Nanobody design against a HutD family protein from Rhodobacterales

Target sequence: MRFDAAEIRPAPWKNGGGTTRELAVGQDVSGQIWRLSLAEIAREGPFSSFAGQWRIHTIISGQGLRLMGTEETLEALPLAPLEFDGGIALDAQFIEGPCRAVNLIYDPRHLAATAEVRNGSLRAQRGDLVFVIRGALTLGGKNFVAGQGAAVEAPARAEVEGTVLHFEIRVPPKET

Starting nanobody, numbered sequentially rather than by an antibody scheme: EVQLVESGGGLVQAGGSLRLSCVASGITISNHVLAWYRQPPGNERDWVATIGPSGTMYADSVKGRFTVSRDNAKNTLYLQMNSLEPEDTATYYCWDMQSEIWGQGTLVTVSS

Backbone model:
């Protein structure tokens, strides 16, 4: 399944501090199990909370965020995926100016995921996600440019000329 | 051969503590996504906690009582379980996302 951020209307946040584009959703018989989004973070302030869900937050433009919690401080640096409990209350401060970030939000009871920023070729499996940060990607004979991506439908080698965010998604089997 | 072997289970009184270990062999787990699951007697396997390259997450029922950690030098995943309750009685399993392999499990029994 292909997606393009340029074709998606940004939705304003309730607090007015930015916008979100929903790029893709994953579903099974139990409902939505993950959501991929692109956020424009225009002002400092409270980060959205997603109780019971894990969040992988990747700064794709800008200089990053300092995320201030009651008991912890996290740093979201450019092109470095940051994983954290989406239910914790965080307040975002700019390291240096506004940012754009890609978010994968998912239920850890149903799946596990990881993210990596790649500059060279990669192997993608069914169920993986790819998002082009910069430059171009060829995957399964299809071409993608910055702001575009796909949910991978079959194992494929991807040729990267630029920078790509690659998510691996795995569902643990219910029996050993 | 890739294996995960849990240990550290046993019988403990309510309010007590245990530390579970999951020793990996045949793979290096230093940057892996690893999780603990538990299966209470007669019930389905439930998620407990996950540790990734940069963070951790816990099921609501164990937050504040359980801590997941990793020792890269020992290639071992840990689960520190404090303030144990009878409802924590289960067989505990570790799982590695990258290899997609389960351990064999270790039984924890919490008596009242």
């Amino acid at each position: 399944m292909r997606f393009d951020a340029a074709e998606i209307r940004p939705a304003p946040w309730k607090n007015g501090g930015g916008t979100t584009r929903e790029l893709a959703v994953g579903q099974d018989v139990s409902g939505q199990i993950w959501r991929l989004s692109l956020a424009e973070i225009a002002r400092e302030g409270p980060f959205s909370s997603f109780a019971g869900q894990w969040r992988i937050h990747t700064i794709i433009s800008g200089q990053g965020l300092r995320l201030m919690g009651t008991e912890e401080t996290l740093e979201a640096l450019p092109l470095a995926p940051l994983e954290f409990d989406g239910g914790i209350a965080l307040d975002a401060q700019f390291i240096e100016g506004p940012c754009r970030a890609v978010n994968l939000i998912y239920d850890p009871r149903h799946l596990a995921a990881t993210a990596e920023v790649r500059n060279g070729s990669l192997r993608a499996q069914r169920g993986d996600l790819v998002f082009v940060i910069r430059g171009a990607l060829t995957l399964g004979g299809k071409n993608f440019v910055a702001g575009q991506g796909a949910a991978v439908e079959a194992p494929a080698r991807a040729e990267v000329e630029g920078t790509v965010l690659h998510f691996e998604i795995r569902v643990p089997p219910k029996e050993t | 051969e890739v294996q995960l072997v849990e240990s550290g289970g046993g019988l403990v009184q309510a309010g007590g503590s245990l530390r579970l270990s999951c020793v990996a062999s045949g793979i290096t787990i230093s940057n892996h996504v690893l999780a603990w699951y538990r299966q209470p007697p007669g019930n389905e396997r439930d998620w407990v906690a996950t540790i990734g390259p940069s963070g951790t997450m816990y099921a609501d029922s164990v937050k504040g009582r359980f801590t997941v950690s990793r020792d890269n030098a020992k290639n071992t995943l840990y689960l520190q379980m404090n303030s144990l309750e009878p409802e924590d009685t289960a067989t505990y399993y570790c799982w590695d996302m990258q290899s997609e392999i389960w351990g064999q499990g270790t039984l924890v029994t919490v008596s009242s």

All structures and binding effects here are computed predictions, not measurements.

1. V33L changes a CDR1 valine that only grazes the target's A112, A113 and T114. With this swap, predicted affinity rises, and the mutant becomes the running best. L33 rests against target W54, A112 and T114, probably because its longer side chain spans a gap. Binder S54 and G55 gain hydrogen bonds to target E83, while binder P53 loses touch with it.

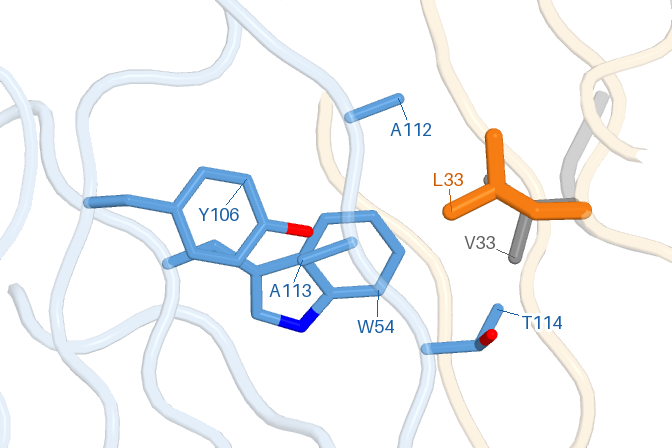
V33L near target W54, A112 and T114, with the old side chain gray, the new one orange and target residues blue. These views use one predicted model apiece and draw its polar contacts as dashes; some don't hold up in repeat predictions, and the text doesn't count them.

2. S54P/G55S/E100P replaces the CDR2 residues that hydrogen-bond to target E83, plus the CDR3 glutamate paired with target R170. The swaps sharply reduce predicted binding. P54 merely leans on E83, S55 makes glancing contacts and P100 has no stable partner. Salt bridges from binder E44 and K63 to target K174 and D85 also vanish. Proline lacks both a charge and a backbone NH, which may explain part of the loss.

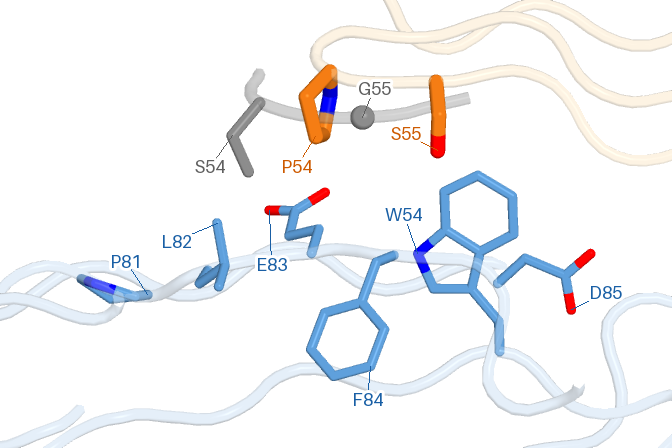
S54P and G55S beside target W54, E83, F84 and D85.

3. L33F/G55Y/M97A alters the new leucine, the glycine bonded to target E83, and a CDR3 methionine lying across target A112 to T114 and E168 to R170. The complex is predicted to form far less readily. No reliable binding geometry emerges, so crowding by the rings and a hole left by alanine are only guesses.

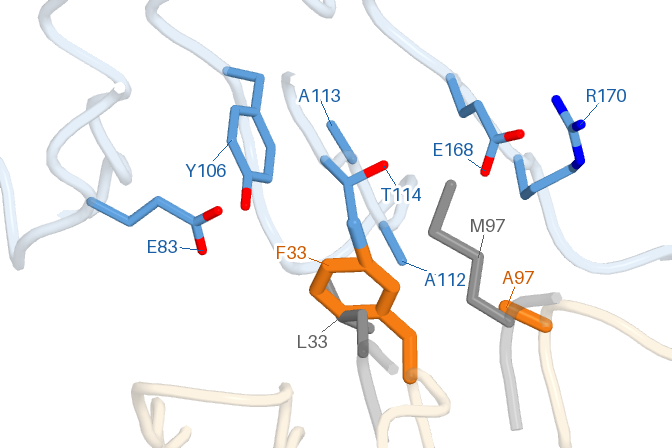
L33F and M97A near target A112, T114 and R170.

4. L33F/G55P/W95F changes the same leucine and glycine, along with a CDR3 tryptophan touching target A112 and P172. This mutant badly underperforms the running best in predicted binding. The binder shifts: F33 meets target A112 to T114 and R170, P55 meets W54, and F95 meets P173. Binder E44, W47 and T50 lose contacts, suggesting that the reshaped surface no longer seats as before.

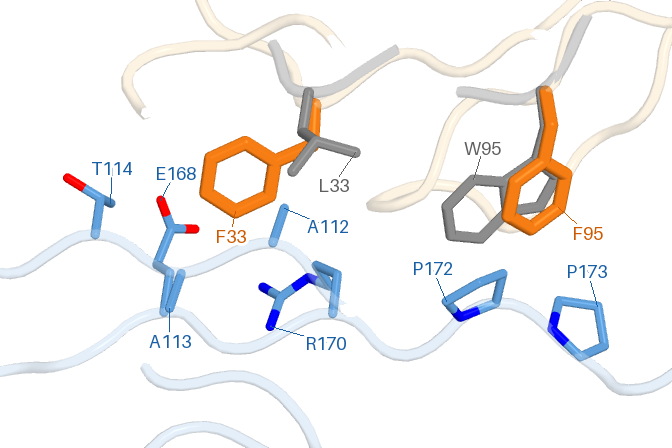
L33F and W95F near target A112, R170, P172 and P173, with the old binder laid onto the new pose.

5. In L33R/G52W/P53I, the leucine changes together with two CDR2 residues: G52, which skims target W54 and E83, and P53, which touches target T114. The mutant is expected to bind much less strongly. R33 forms a salt bridge with target E83 and a hydrogen bond to the A113 backbone, W52 lies against W54 and E83, and I53 finds no lasting partner. Binder S54 and G55 lose hydrogen bonds to E83, but these mixed changes do not clearly explain so large a drop.

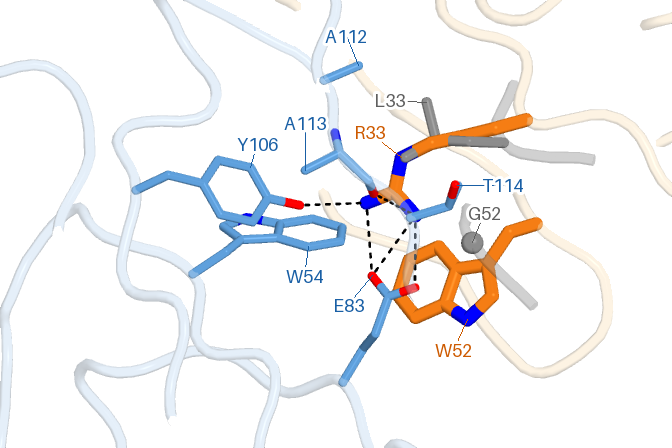
L33R and G52W near target W54, E83, A113 and T114.

6. L33I/G52F/M97Y swaps the leucine against target W54, A112 and T114, the glycine skimming W54 and E83, and the methionine stretched between A112 and R170. The computed verdict is beneficial, and this mutant becomes the running best. I33 keeps only A112, while F52 meets target W54 and Y106. Y97 contacts target L111, A112, R170 and P172 and hydrogen-bonds to R170 through its backbone. Framework Y37 and W47 gain hydrogen bonds to the target backbone at R109 and P108, although binder S54 loses some bonding to E83. The rings plausibly fit this largely nonpolar patch better, but no swap can be credited alone.

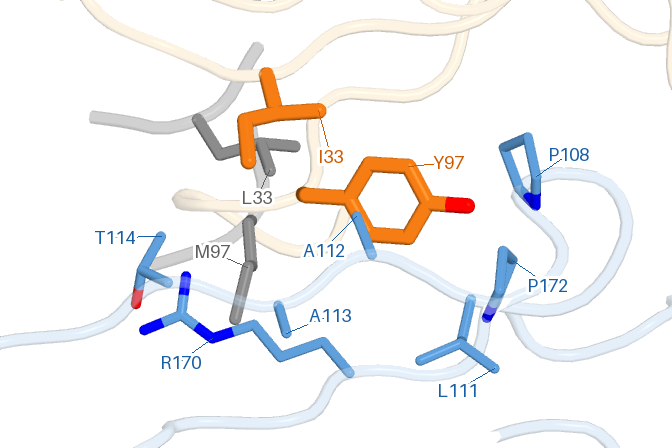
M97Y and L33I near target L111, A112, R170 and P172.

7. G55S/Y97W/Q98Y replaces the new tyrosine and two lightly engaged residues, G55 near target W54 and Q98 near target T114 and R170. With these swaps, predicted affinity falls steeply. The binder cannot be placed reliably, leaving it unclear whether the bulkier CDR3 or the lost glycine is responsible.

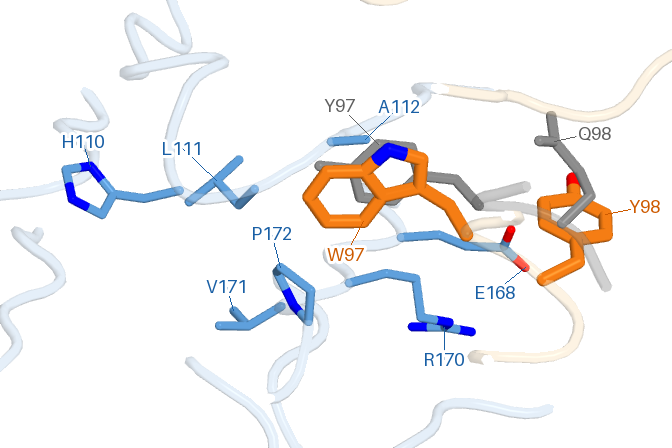
Y97W and Q98Y near target L111, A112, R170 and P172.

8. Y97F removes the hydroxyl from the ring that contacts target L111, A112, R170 and P172. This leaves predicted binding about as it was, and the running best keeps Y97. F97 preserves those contacts and the backbone hydrogen bond, and binder Q98 adds its own backbone bond to R170. The hydroxyl appears dispensable.

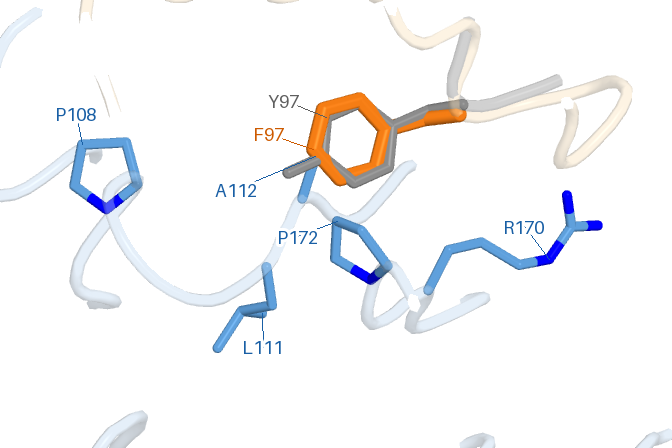
Y97F among target L111, A112, R170 and P172.

9. G55R puts a long, charged side chain where glycine only brushes target W54. The modelled complex forms far less readily. R55 reaches target W54 and D85, but binder S54 loses its hydrogen bond to the E83 backbone and binder M57 loses D85. The loop may need glycine's small size or backbone freedom to position its neighbors, consistent with the earlier mutants carrying serine, tyrosine or proline here.

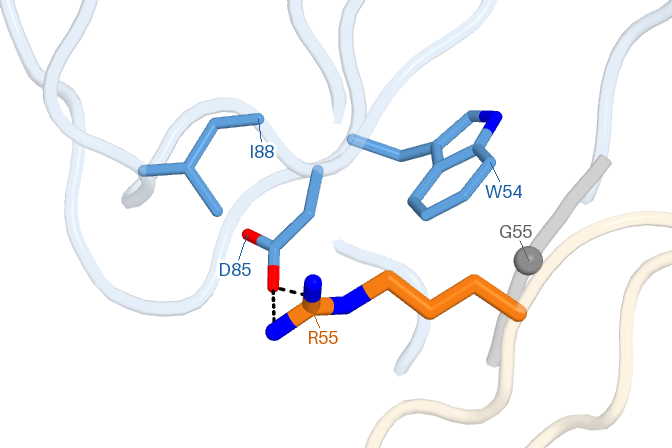
G55R beside target W54, D85 and I88.

10. T50A/Y97E/Q98L changes a CDR2 threonine just touching target P108, the tyrosine against target L111, A112, R170 and P172, and its glutamine neighbor. The mutant falls far short of the running best in predicted binding. There is no dependable pose to inspect, though trading a ring for a charge on a largely nonpolar patch is a plausible cost.

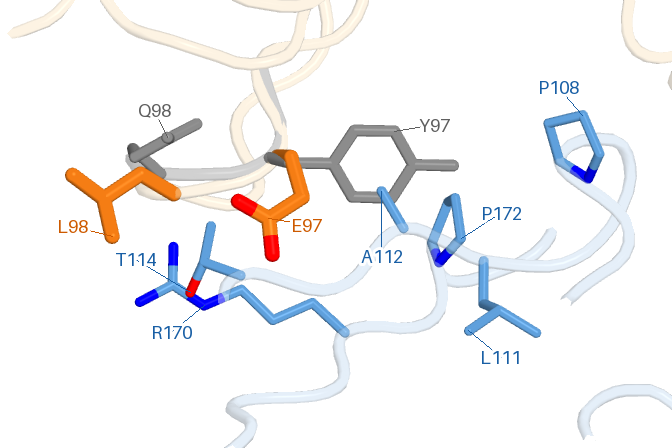
Y97E and Q98L near target L111, R170 and P172, with the mutant laid onto the earlier design's pose.

11. I33Q/G55R/Y97F alters the isoleucine on target A112, the glycine near target W54 and the tyrosine beside target R170. The mutant is predicted to bind much more weakly, and its placement is uncertain. Y97F alone is neutral and G55R alone is very costly, so the arginine could account for this, leaving the effect of I33Q unknown.

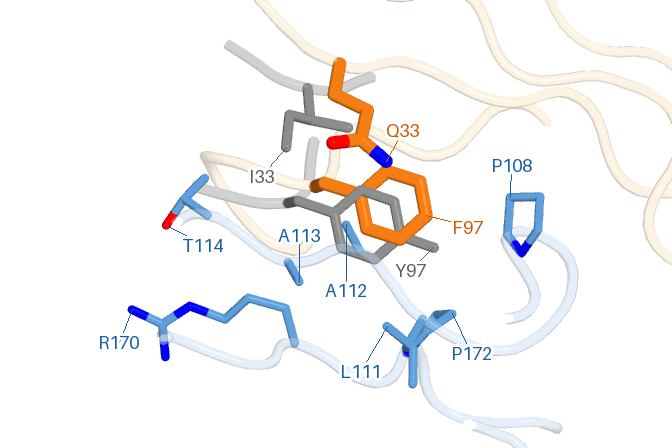
Y97F and I33Q near target A112, T114, R170 and P172.

12. I33V/S54L/E100R changes the contact with target A112, the serine bonded to the target's E83 backbone and the glutamate paired with target R170. The computed verdict is detrimental. V33 now only grazes A112, L54 skims target W54 without the hydrogen bond, and R100 places a positive charge beside R170. Repulsion probably contributes, though the other swaps also give up contacts.

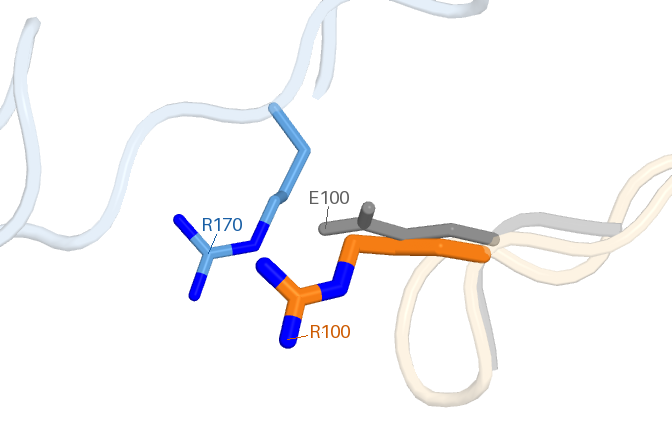
E100R beside target R170.

13. I33P/F52Y/G55S replaces the isoleucine on target A112, the ring against target W54 and Y106, and the CDR2 glycine near W54. Expected affinity drops sharply, and the model settles on no trustworthy arrangement. Proline may distort CDR1, the hydroxyl may lack room, or losing the glycine may be enough.

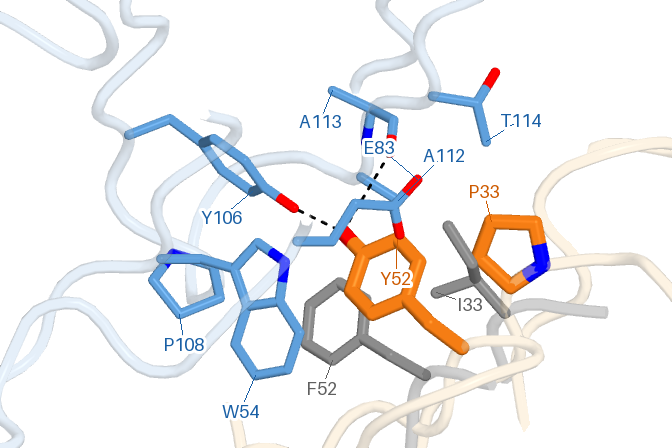
F52Y and I33P near target W54, Y106 and A112.

14. T56L swaps a CDR2 threonine that has no consistent contact with the target. Predicted binding stays about the same, and the swap is not carried forward. L56 only brushes target W54, so this position probably lies too far out for added hydrophobic bulk to matter.

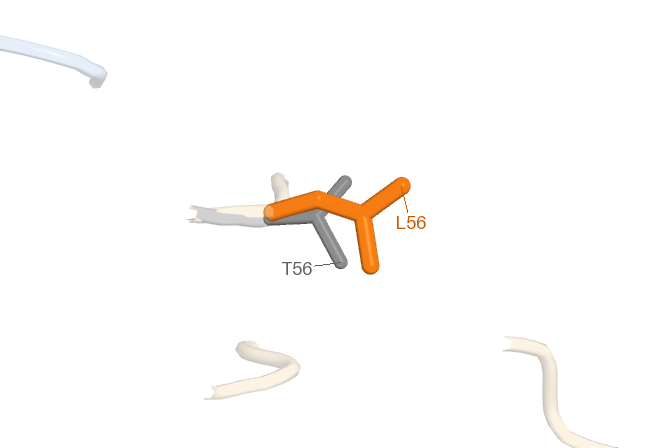
T56L, with no target residue close enough to be drawn.

15. F52G/M57S/E100D shortens the ring on target W54 and Y106, the methionine touching target G52, Q53, W54, D85 and P108, and the glutamate paired with target R170. The complex is predicted to form much less readily, with no credible pose. Stripping nonpolar cover from around W54 is a likely cause, and aspartate may also reach R170 poorly.

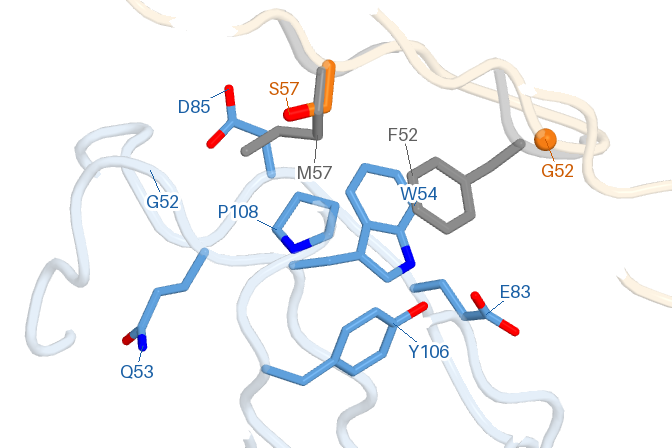
M57S and F52G near target Q53, W54, D85 and Y106, with the mutant laid onto the earlier design's pose.

16. W95K replaces the CDR3 tryptophan lying against target P172 and P173. This mutant trails the running best by a wide margin in predicted binding and cannot be positioned with confidence. Proline rings stack well on aromatic faces, and a flexible, charged lysine presumably offers no substitute.

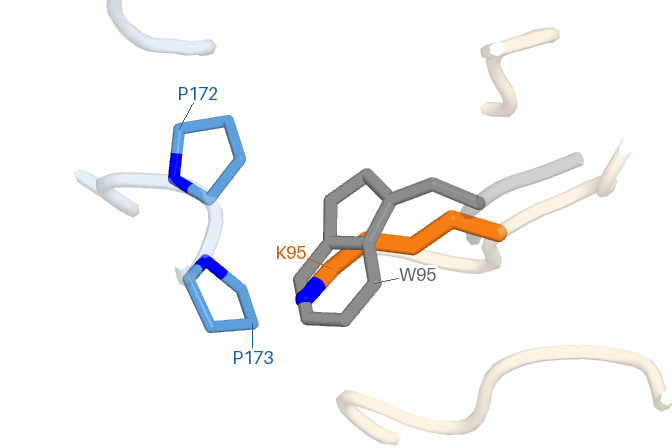
W95K beside target P172 and P173.

The best design overall is mutant 6, which carries V33I/G52F/M97Y relative to the start. It is predicted to bind far better than the starting nanobody, with a confidently modelled interface.

Final sequence: EVQLVESGGGLVQAGGSLRLSCVASGITISNHILAWYRQPPGNERDWVATIFPSGTMYADSVKGRFTVSRDNAKNTLYLQMNSLEPEDTATYYCWDYQSEIWGQGTLVTVSS

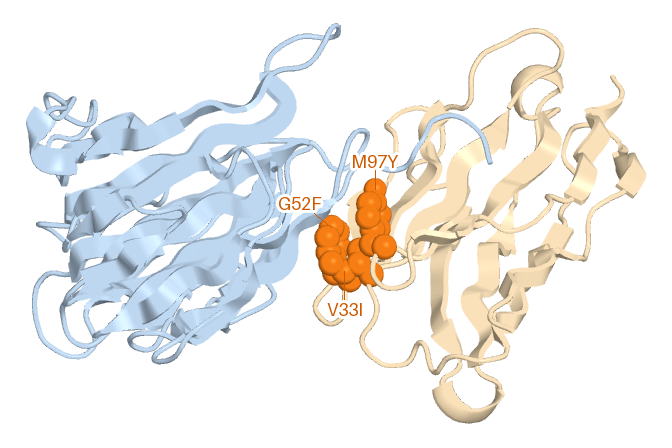
The whole final complex, with the target pale blue, the binder pale orange and side chains that differ from the start as orange spheres.

For this target, the predictions favor aromatic and other nonpolar side chains over two neighboring areas. Binder F52 and M57 cover the area around target W54. Binder W95, Y97 and framework Y37 and W102 gather around target P172, with phenylalanine serving about as well as tyrosine at 97. Between them, leucine or isoleucine at binder position 33 reaches target A112.

Polar contacts complete the favored interface. Binder E100 and E44 supply negative charges for target R170 and K174, and binder S54, Y37, W47 and W102 hydrogen-bond to the target backbone. Several of these are framework residues that are never swapped, so their importance is inferred from contacts alone.

The clearest changes to avoid are G55R and W95K, each very costly by itself in the predictions, and every mutant lacking G55 fares far worse. Evidence from combined swaps also argues, less firmly, against new prolines in the loops, a charge at 33 or 97, a positive residue at 100, and shrinking 52 and 57 together. Leucine at 56 brings no clear predicted gain.